Client: How can an antibody hold a surface where acidic and basic side chains sit among aromatic ones, when burying an unpartnered charge is costly? The target is the methicillin resistance regulatory protein MecI: MRGSRLSDCEIMIMQCVWAVDYDISSLEIQKAMLNKFQKKYERTTIATFLKKLKDKNFLMSYQKGVVVYYRALVSEKEFQKEEAQLFKNTIFGGSFSKLLSAFAESENLTKEEADQIKEWVDGNRKNC

The starting antibody Fv is: VH: QVQLVQSGAEVKKPGASVKVSCETSGYDFDDYSISWVRQAPGHGLEWMGWINTYSGNTNYAQKLQGRVTMTTDTSTSTAYMELRSLRSDDTAVYYCARTGPDYYILAYWGQGTLVTVSS VL: DIQMTQSPSSVSASVGDRVTITCRASQGFEIHFAWFQHKPGKAPKLLIYAADNLESGVPSRFSGSGSGTDFTLTISSLQPEDFATYYCQQRDGPPVTFGQGTRLEIK

The two are predicted to dock like this:
Amino acid sequence: MRGSRLSDCEIMIMQCVWAVDYDISSLEIQKAMLNKFQKKYERTTIATFLKKLKDKNFLMSYQKGVVVYYRALVSEKEFQKEEAQLFKNTIFGGSFSKLLSAFAESENLTKEEADQIKEWVDGNRKNC
Amino acid sequence: QVQLVQSGAEVKKPGASVKVSCETSGYDFDDYSISWVRQAPGHGLEWMGWINTYSGNTNYAQKLQGRVTMTTDTSTSTAYMELRSLRSDDTAVYYCARTGPDYYILAYWGQGTLVTVSS
Amino acid sequence: DIQMTQSPSSVSASVGDRVTITCRASQGFEIHFAWFQHKPGKAPKLLIYAADNLESGVPSRFSGSGSGTDFTLTISSLQPEDFATYYCQQRDGPPVTFGQGTRLEIK
């Protein structure tokens, strides 16, 4: 399992990487962090986060001319799946129903959200 | 087998809108992004934009910014492209395409949808 | 933007001929270069990916080569079904760009 717990800033950077369908430079990441998350970081701070993400195997990089480009090694879908499993297992003792109850009590589900959850549950139910 | 099946041909007047659908099968829809590419008569292929089918993030060709909207419906495994304020030079065959195993190359294509814009 | 320029814009050739089509990029790229065949009324068909890898089901008379900014598609012995328009594509960054196309016509 890759380093499965990212800091909030590391997650924000990954969201900038996942938001494009091309390999992204650190300069573009810096601009996206400001534009999307209101985080004005220096280039060296961005470089530190990118090194941590590479060390955790969330990113790879390569150089083209004088520019370093970054690519995600973990998809947003796979990251969310792994984080949800970890959260359920460590906080809720592996109980999906306890996890759902906690969210339902704290979120005040809309009709649309409740209908979406019901549709998902019906689509994933097995004949047993 | 990966399949992309598009909606049928459309005839539109200038100023109208068109929405082309692309129903996918043979894979998990939200694992791969969808690109839209068009070809006007006598011209080459022109990339229109891209949608991340998991997040809904989009990136549109600059010349189409403000006139194009790409959306998805995960429950039906369908991508949509809407082009508004149609002009005669929007007459083209419109394709949806998905990446292959090396996920940046557009390996799987829909059959194309002819959109004709005429007075 | 990476601009892709194909040469020639059209080729008149006979069955059995060897045909070479070139594509030049305005800047070099690492990974995502492909060749497509496009016939009227049909979807584009992937022939070559990663510059020199033949897609499954594509005849061995097609080959690709090149790196950096200069790429070549070769058809070693032209067949009747090869008369089509050929496009190069890059995908290393937005926007995805295609060459303007090379029309291969029967002589």

Consultant: It needs both matched polar groups and close packing. All structures and outcomes here are computed, not measured. Numbering is sequential along each chain; antibody residues are marked heavy or light, and the rest are MecI's.

Client: The first round puts lysine in place of heavy Asn52, in CDR-H2, which grazes Trp18.

Consultant: Predicted affinity is higher, and this becomes the working design. The lysine lies against Val20 and Asp21, probably helped by its reach and by a charge suited to this acidic loop. Heavy Ser33 gains a hydrogen bond to Asp21, although heavy Asp30 loses its salt bridge to Lys77.

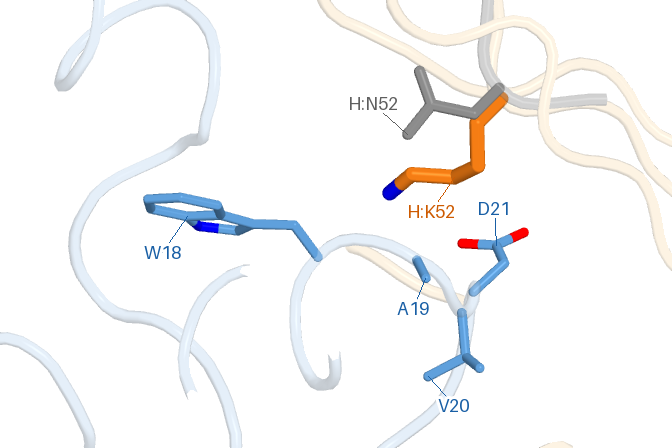
Lysine in place of heavy Asn52 near Trp18, Val20 and Asp21, with the old side chain gray, the new orange and the target blue. These views use one predicted model apiece and draw its polar contacts as dashes; a bond that most other predictions lack is treated as absent in the text.

Client: What about valine in place of heavy Asn57, which rests on Ala19, with asparagine in place of light Arg91, which pairs with Asp21?

Consultant: Predicted affinity is about the same, so neither is kept. Valine still covers Ala19. Light Asn91 only brushes the loop, but heavy Lys52 now forms a salt bridge with Asp21, perhaps compensating.

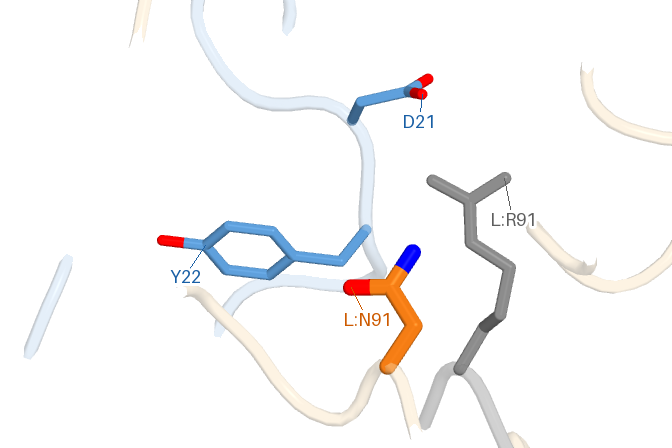
Asparagine in place of light Arg91, beside Asp21 and Tyr22.

Client: And proline in place of heavy Thr53, which has no lasting target contact?

Consultant: This is expected to be a stronger binder and carries forward. Proline makes no steady contact either, but heavy Lys52 now bonds to the Trp18 backbone and heavy Asp30 regains Lys77. Proline may stiffen CDR-H2 in a useful shape.

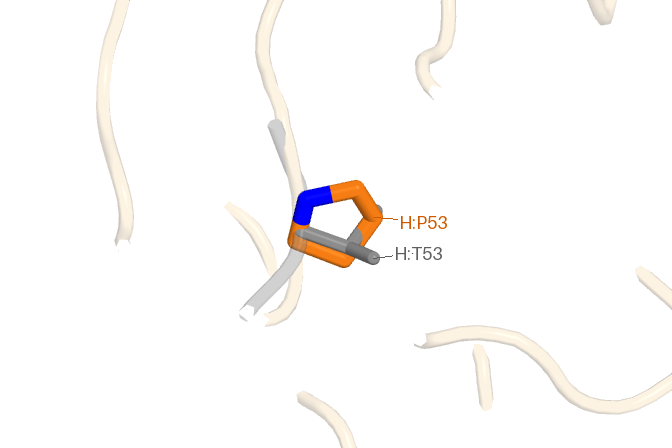
Proline in place of heavy Thr53, with no target residue close enough to draw.

Client: Next is asparagine in place of heavy Ser55, which just reaches Glu76.

Consultant: The replacement is computed to be unfavorable and is set aside. Asparagine hydrogen-bonds to Glu76, while heavy Asp30 loses Lys77. That trade may be a poor one in this setting.

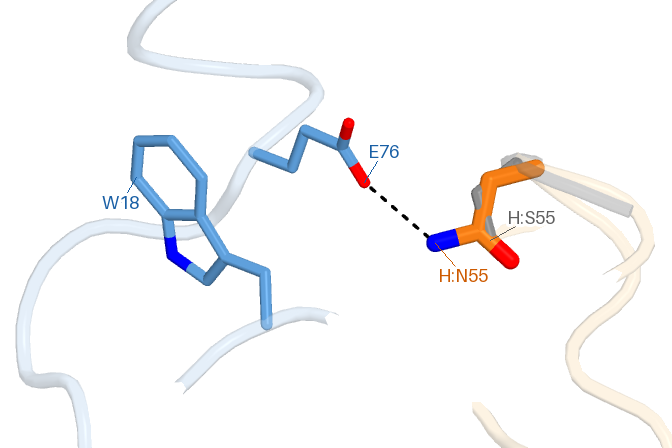
Asparagine in place of heavy Ser55, near Trp18 and Glu76.

Client: Suppose we put aspartate in place of heavy Ser33, glycine in place of heavy Ser55 and asparagine in place of light Phe29? The first bonds to Asp21; the others skim Glu76 and Lys64, respectively.

Consultant: Predicted affinity is far lower, with no reliable pose, so all are dropped. Repulsion between the new aspartate and Asp21 is plausible, but not isolated.

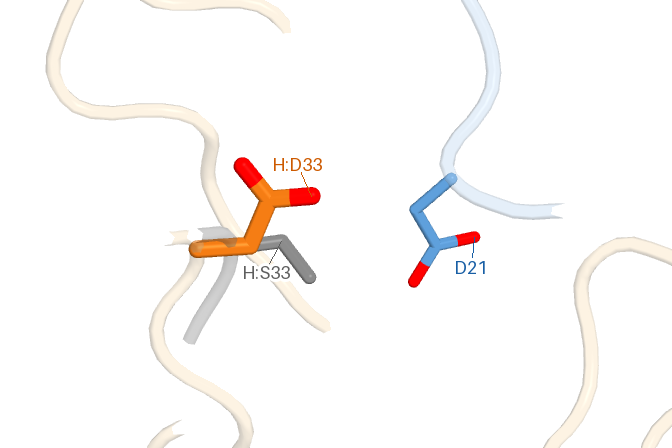
Aspartate in place of heavy Ser33, with Asp21.

Client: Now asparagine in place of heavy Ser55 again, with lysine in place of heavy Tyr104 and valine in place of light Pro95. The tyrosine lies against Asp21, Tyr22, Asp23 and Arg71; the proline has no steady contact.

Consultant: Together they are computed to be favorable, and all join the working design. Heavy Asn55 bonds to both Glu76 and the Trp18 backbone. Heavy Lys104 only grazes the tyrosine's partners, though its charge may suit the aspartates, and the valine stays off the target. Asparagine alone was unfavorable, so context seems to matter.

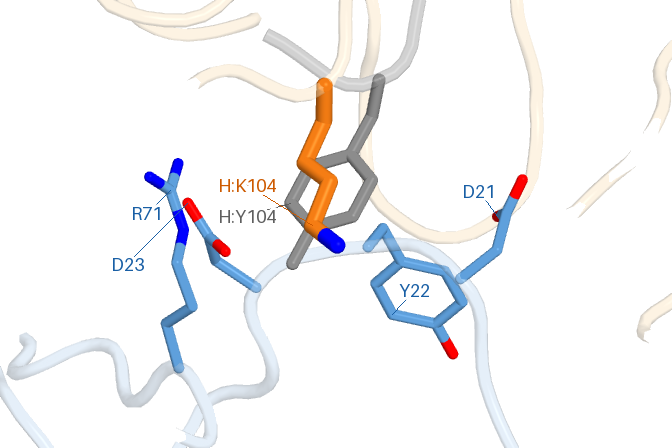
Lysine in place of heavy Tyr104, near Asp21, Tyr22, Asp23 and Arg71.

Client: What of serine in place of heavy Tyr54, which lies along Glu76, Lys77 and Gln80 and hydrogen-bonds to that glutamine?

Consultant: We expect a weaker binder, so tyrosine stays. Serine makes no lasting contact, the pose shifts, and heavy Asp28 loses its salt bridge to Lys77. The ring probably anchors the antibody on this helix.

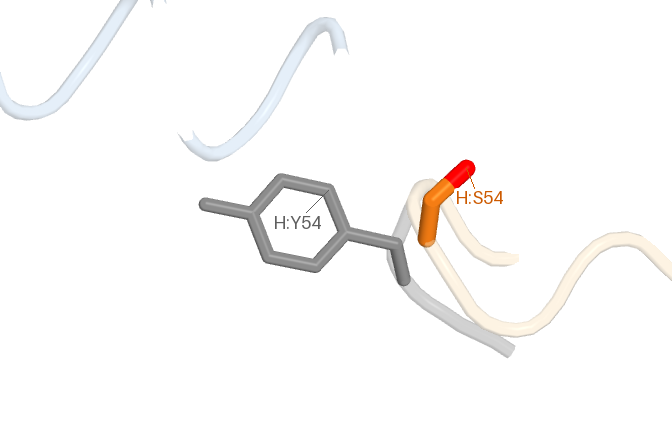
Serine in place of heavy Tyr54, with the old binder laid onto the new pose and no target residue close enough to draw.

Client: Consider tryptophan in place of both light Phe29, which rests on Lys64 and Tyr69, and light Arg91, Asp21's partner.

Consultant: The pair is computed to be strongly unfavorable and is discarded. No dependable pose emerges. Two bulky rings may crowd the site, and one removes a charge facing Asp21.

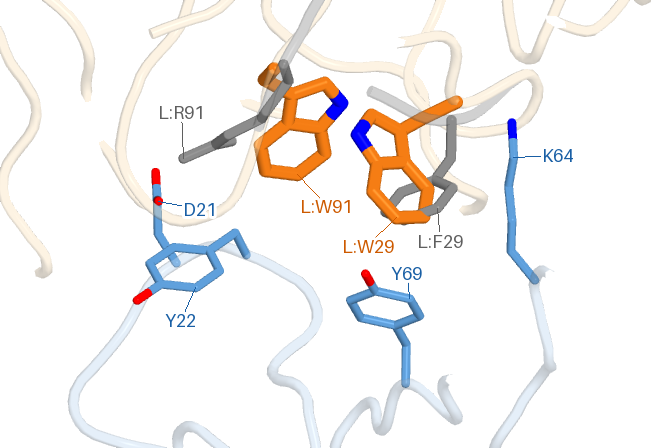
Tryptophan in place of light Phe29 and Arg91, laid onto the earlier pose near Asp21, Tyr22, Lys64 and Tyr69.

Client: How about tyrosine in place of light Phe29, with asparagine in place of heavy Asp30, which pairs with Lys77?

Consultant: Predicted affinity is much lower, and neither is retained. Tyrosine adds backbone hydrogen bonds to Gln63 and Lys64. The asparagine leaves Lys77, though heavy Asp31 steps in, and heavy Asp102 loses its backbone bond to Arg71. These exchanges don't readily explain so large a drop.

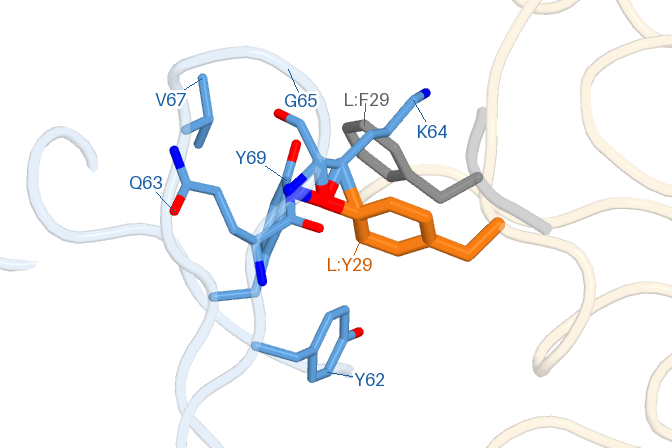
Tyrosine in place of light Phe29, near Tyr62, Gln63, Lys64 and Tyr69.

Client: In CDR-H3, take isoleucine in place of heavy Thr99 and lysine in place of heavy Pro101. Neither original steadily touches MecI.

Consultant: A stronger binder is expected, and both enter the working design. Isoleucine brushes Asp21, lysine makes no lasting contact, and light His32 gains a hydrogen bond to Asp23. The benefit may come indirectly, through loop shape or overall charge.

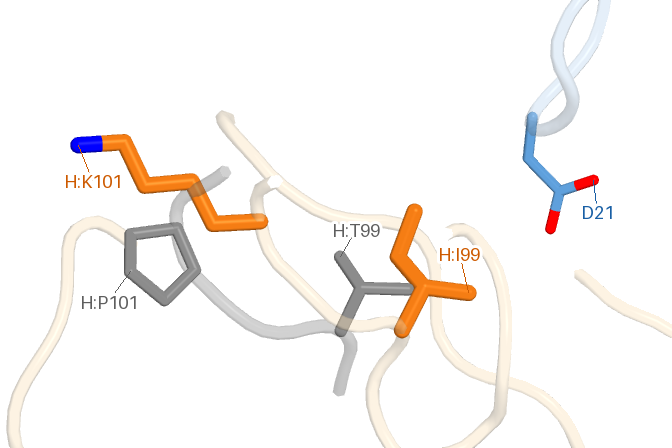
Isoleucine in place of heavy Thr99 and lysine in place of heavy Pro101, with Asp21.

Client: Then tryptophan in place of heavy Asp30 and asparagine in place of light Arg91? The originals form salt bridges with Lys77 and Asp21, respectively.

Consultant: This is expected to be a far weaker binder and is rejected. There is no trustworthy pose. Removing both charges may be too much, although that asparagine was tolerated earlier.

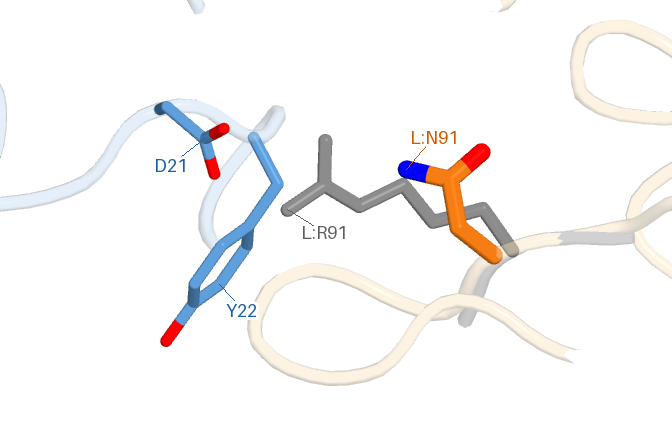
Asparagine in place of light Arg91, laid onto the earlier pose beside Asp21 and Tyr22.

Client: What if asparagine returns in place of heavy Lys52, which bonds to the Trp18 and Val20 backbone and lies against Asp21?

Consultant: Predicted affinity is lower, so lysine remains. Asparagine merely grazes Trp18, and heavy Asn55 loses its backbone bond there. As in the first round, reach and positive charge appear useful.

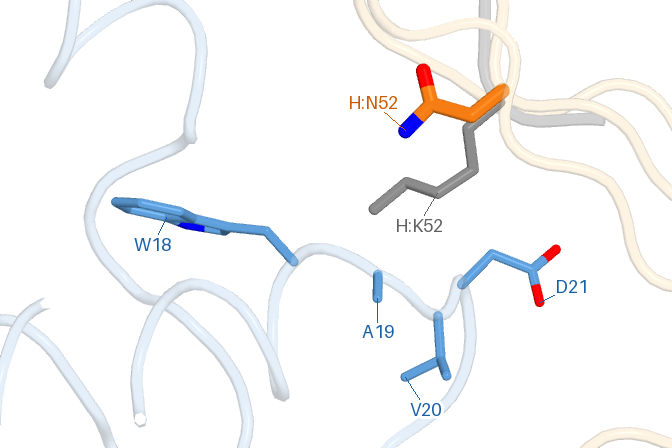
Asparagine in place of heavy Lys52, near Trp18, Val20 and Asp21.

Client: And arginine in place of heavy Trp50, which covers Val20, Asp21 and Tyr22 and hydrogen-bonds to Asp21?

Consultant: It is computed to be very unfavorable; tryptophan is kept. Arginine forms a salt bridge with Asp21 but gives up Val20 and Tyr22, and heavy Lys52 loses contacts too. Charge apparently cannot substitute for the broad ring.

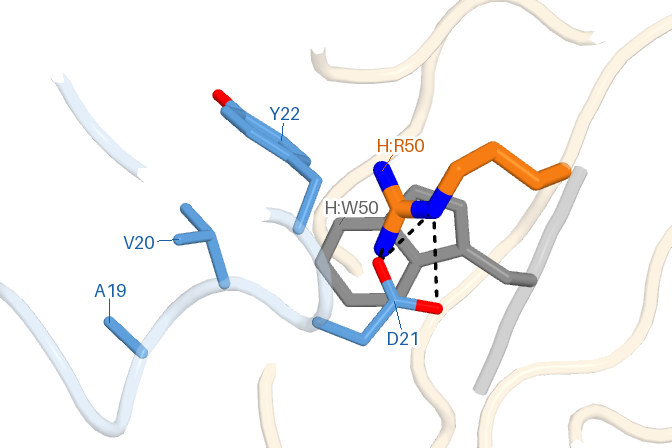
Arginine in place of heavy Trp50, near Val20, Asp21 and Tyr22.

Client: In CDR-L3, what about serine in place of light Asp92, which skims Tyr69, and methionine in place of light Gly93, which skims Tyr22?

Consultant: Predicted affinity is far lower, and both are left out. Serine has no steady contact, while methionine nestles against Tyr22, Asp23 and Tyr69. The contacts don't explain the loss; the loop may need glycine's flexibility.

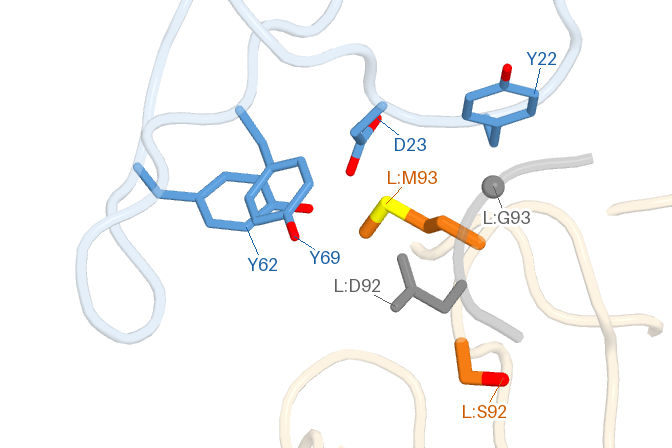
Serine in place of light Asp92 and methionine in place of light Gly93, near Tyr22, Asp23, Tyr62 and Tyr69.

Client: Take glutamine in place of light Glu30, which grazes Lys64, with asparagine in place of light Arg91, still paired with Asp21.

Consultant: A much weaker binder is expected, so the working design stands. Glutamine still grazes Lys64, but asparagine loses Asp21, and light Phe29 leaves Tyr62. Losing two complementary charges may be responsible, though their shares are unknown.

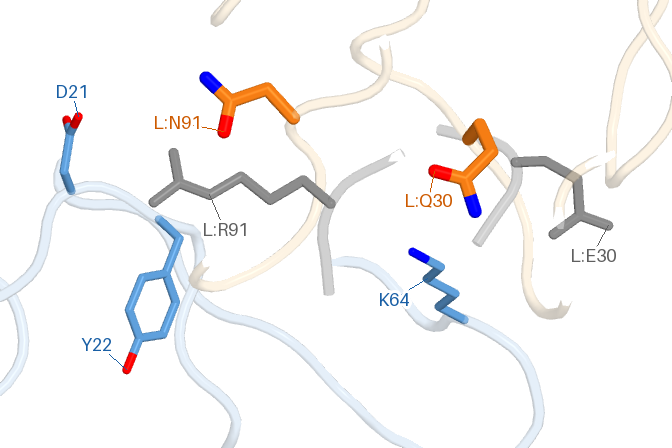
Glutamine in place of light Glu30 and asparagine in place of light Arg91, near Asp21, Tyr22 and Lys64.

Client: Which design comes out best?

Consultant: The one carrying heavy Lys52, Pro53, Asn55, Ile99, Lys101 and Lys104 with light Val95. Its modelled interface is confident, and its predicted affinity is far higher than at the start: VH: QVQLVQSGAEVKKPGASVKVSCETSGYDFDDYSISWVRQAPGHGLEWMGWIKPYNGNTNYAQKLQGRVTMTTDTSTSTAYMELRSLRSDDTAVYYCARIGKDYKILAYWGQGTLVTVSS VL: DIQMTQSPSSVSASVGDRVTITCRASQGFEIHFAWFQHKPGKAPKLLIYAADNLESGVPSRFSGSGSGTDFTLTISSLQPEDFATYYCQQRDGPVVTFGQGTRLEIK

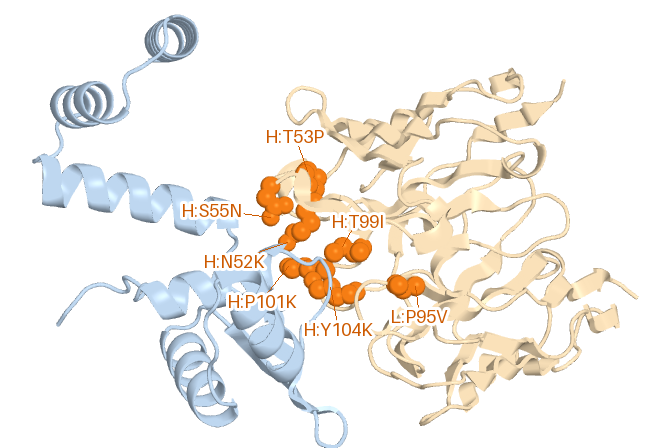
The final complex, with MecI pale blue, the antibody pale orange and changed side chains as orange spheres.

Client: So what does MecI want from a binder?

Consultant: Around the Asp21 loop, the predictions favor a broad aromatic ring at heavy 50, a long positive side chain at heavy 52 and proline next to it. Heavy Ser33 and light Arg91 supply further partners for Asp21, though the arginine proved replaceable in one setting. On the Lys77 helix they favor heavy Tyr54, flanked by heavy Asp28 and Asp30, while light Phe29 covers the strands at Tyr62, Lys64 and Tyr69.

They disfavor shortening heavy Lys52 or Tyr54 and trading heavy Trp50 for a charge. Less certainly, since these came in combinations, they argue against another acid beside Asp21, extra bulk at light 29, 91 or 93, and removing two complementary charges at once.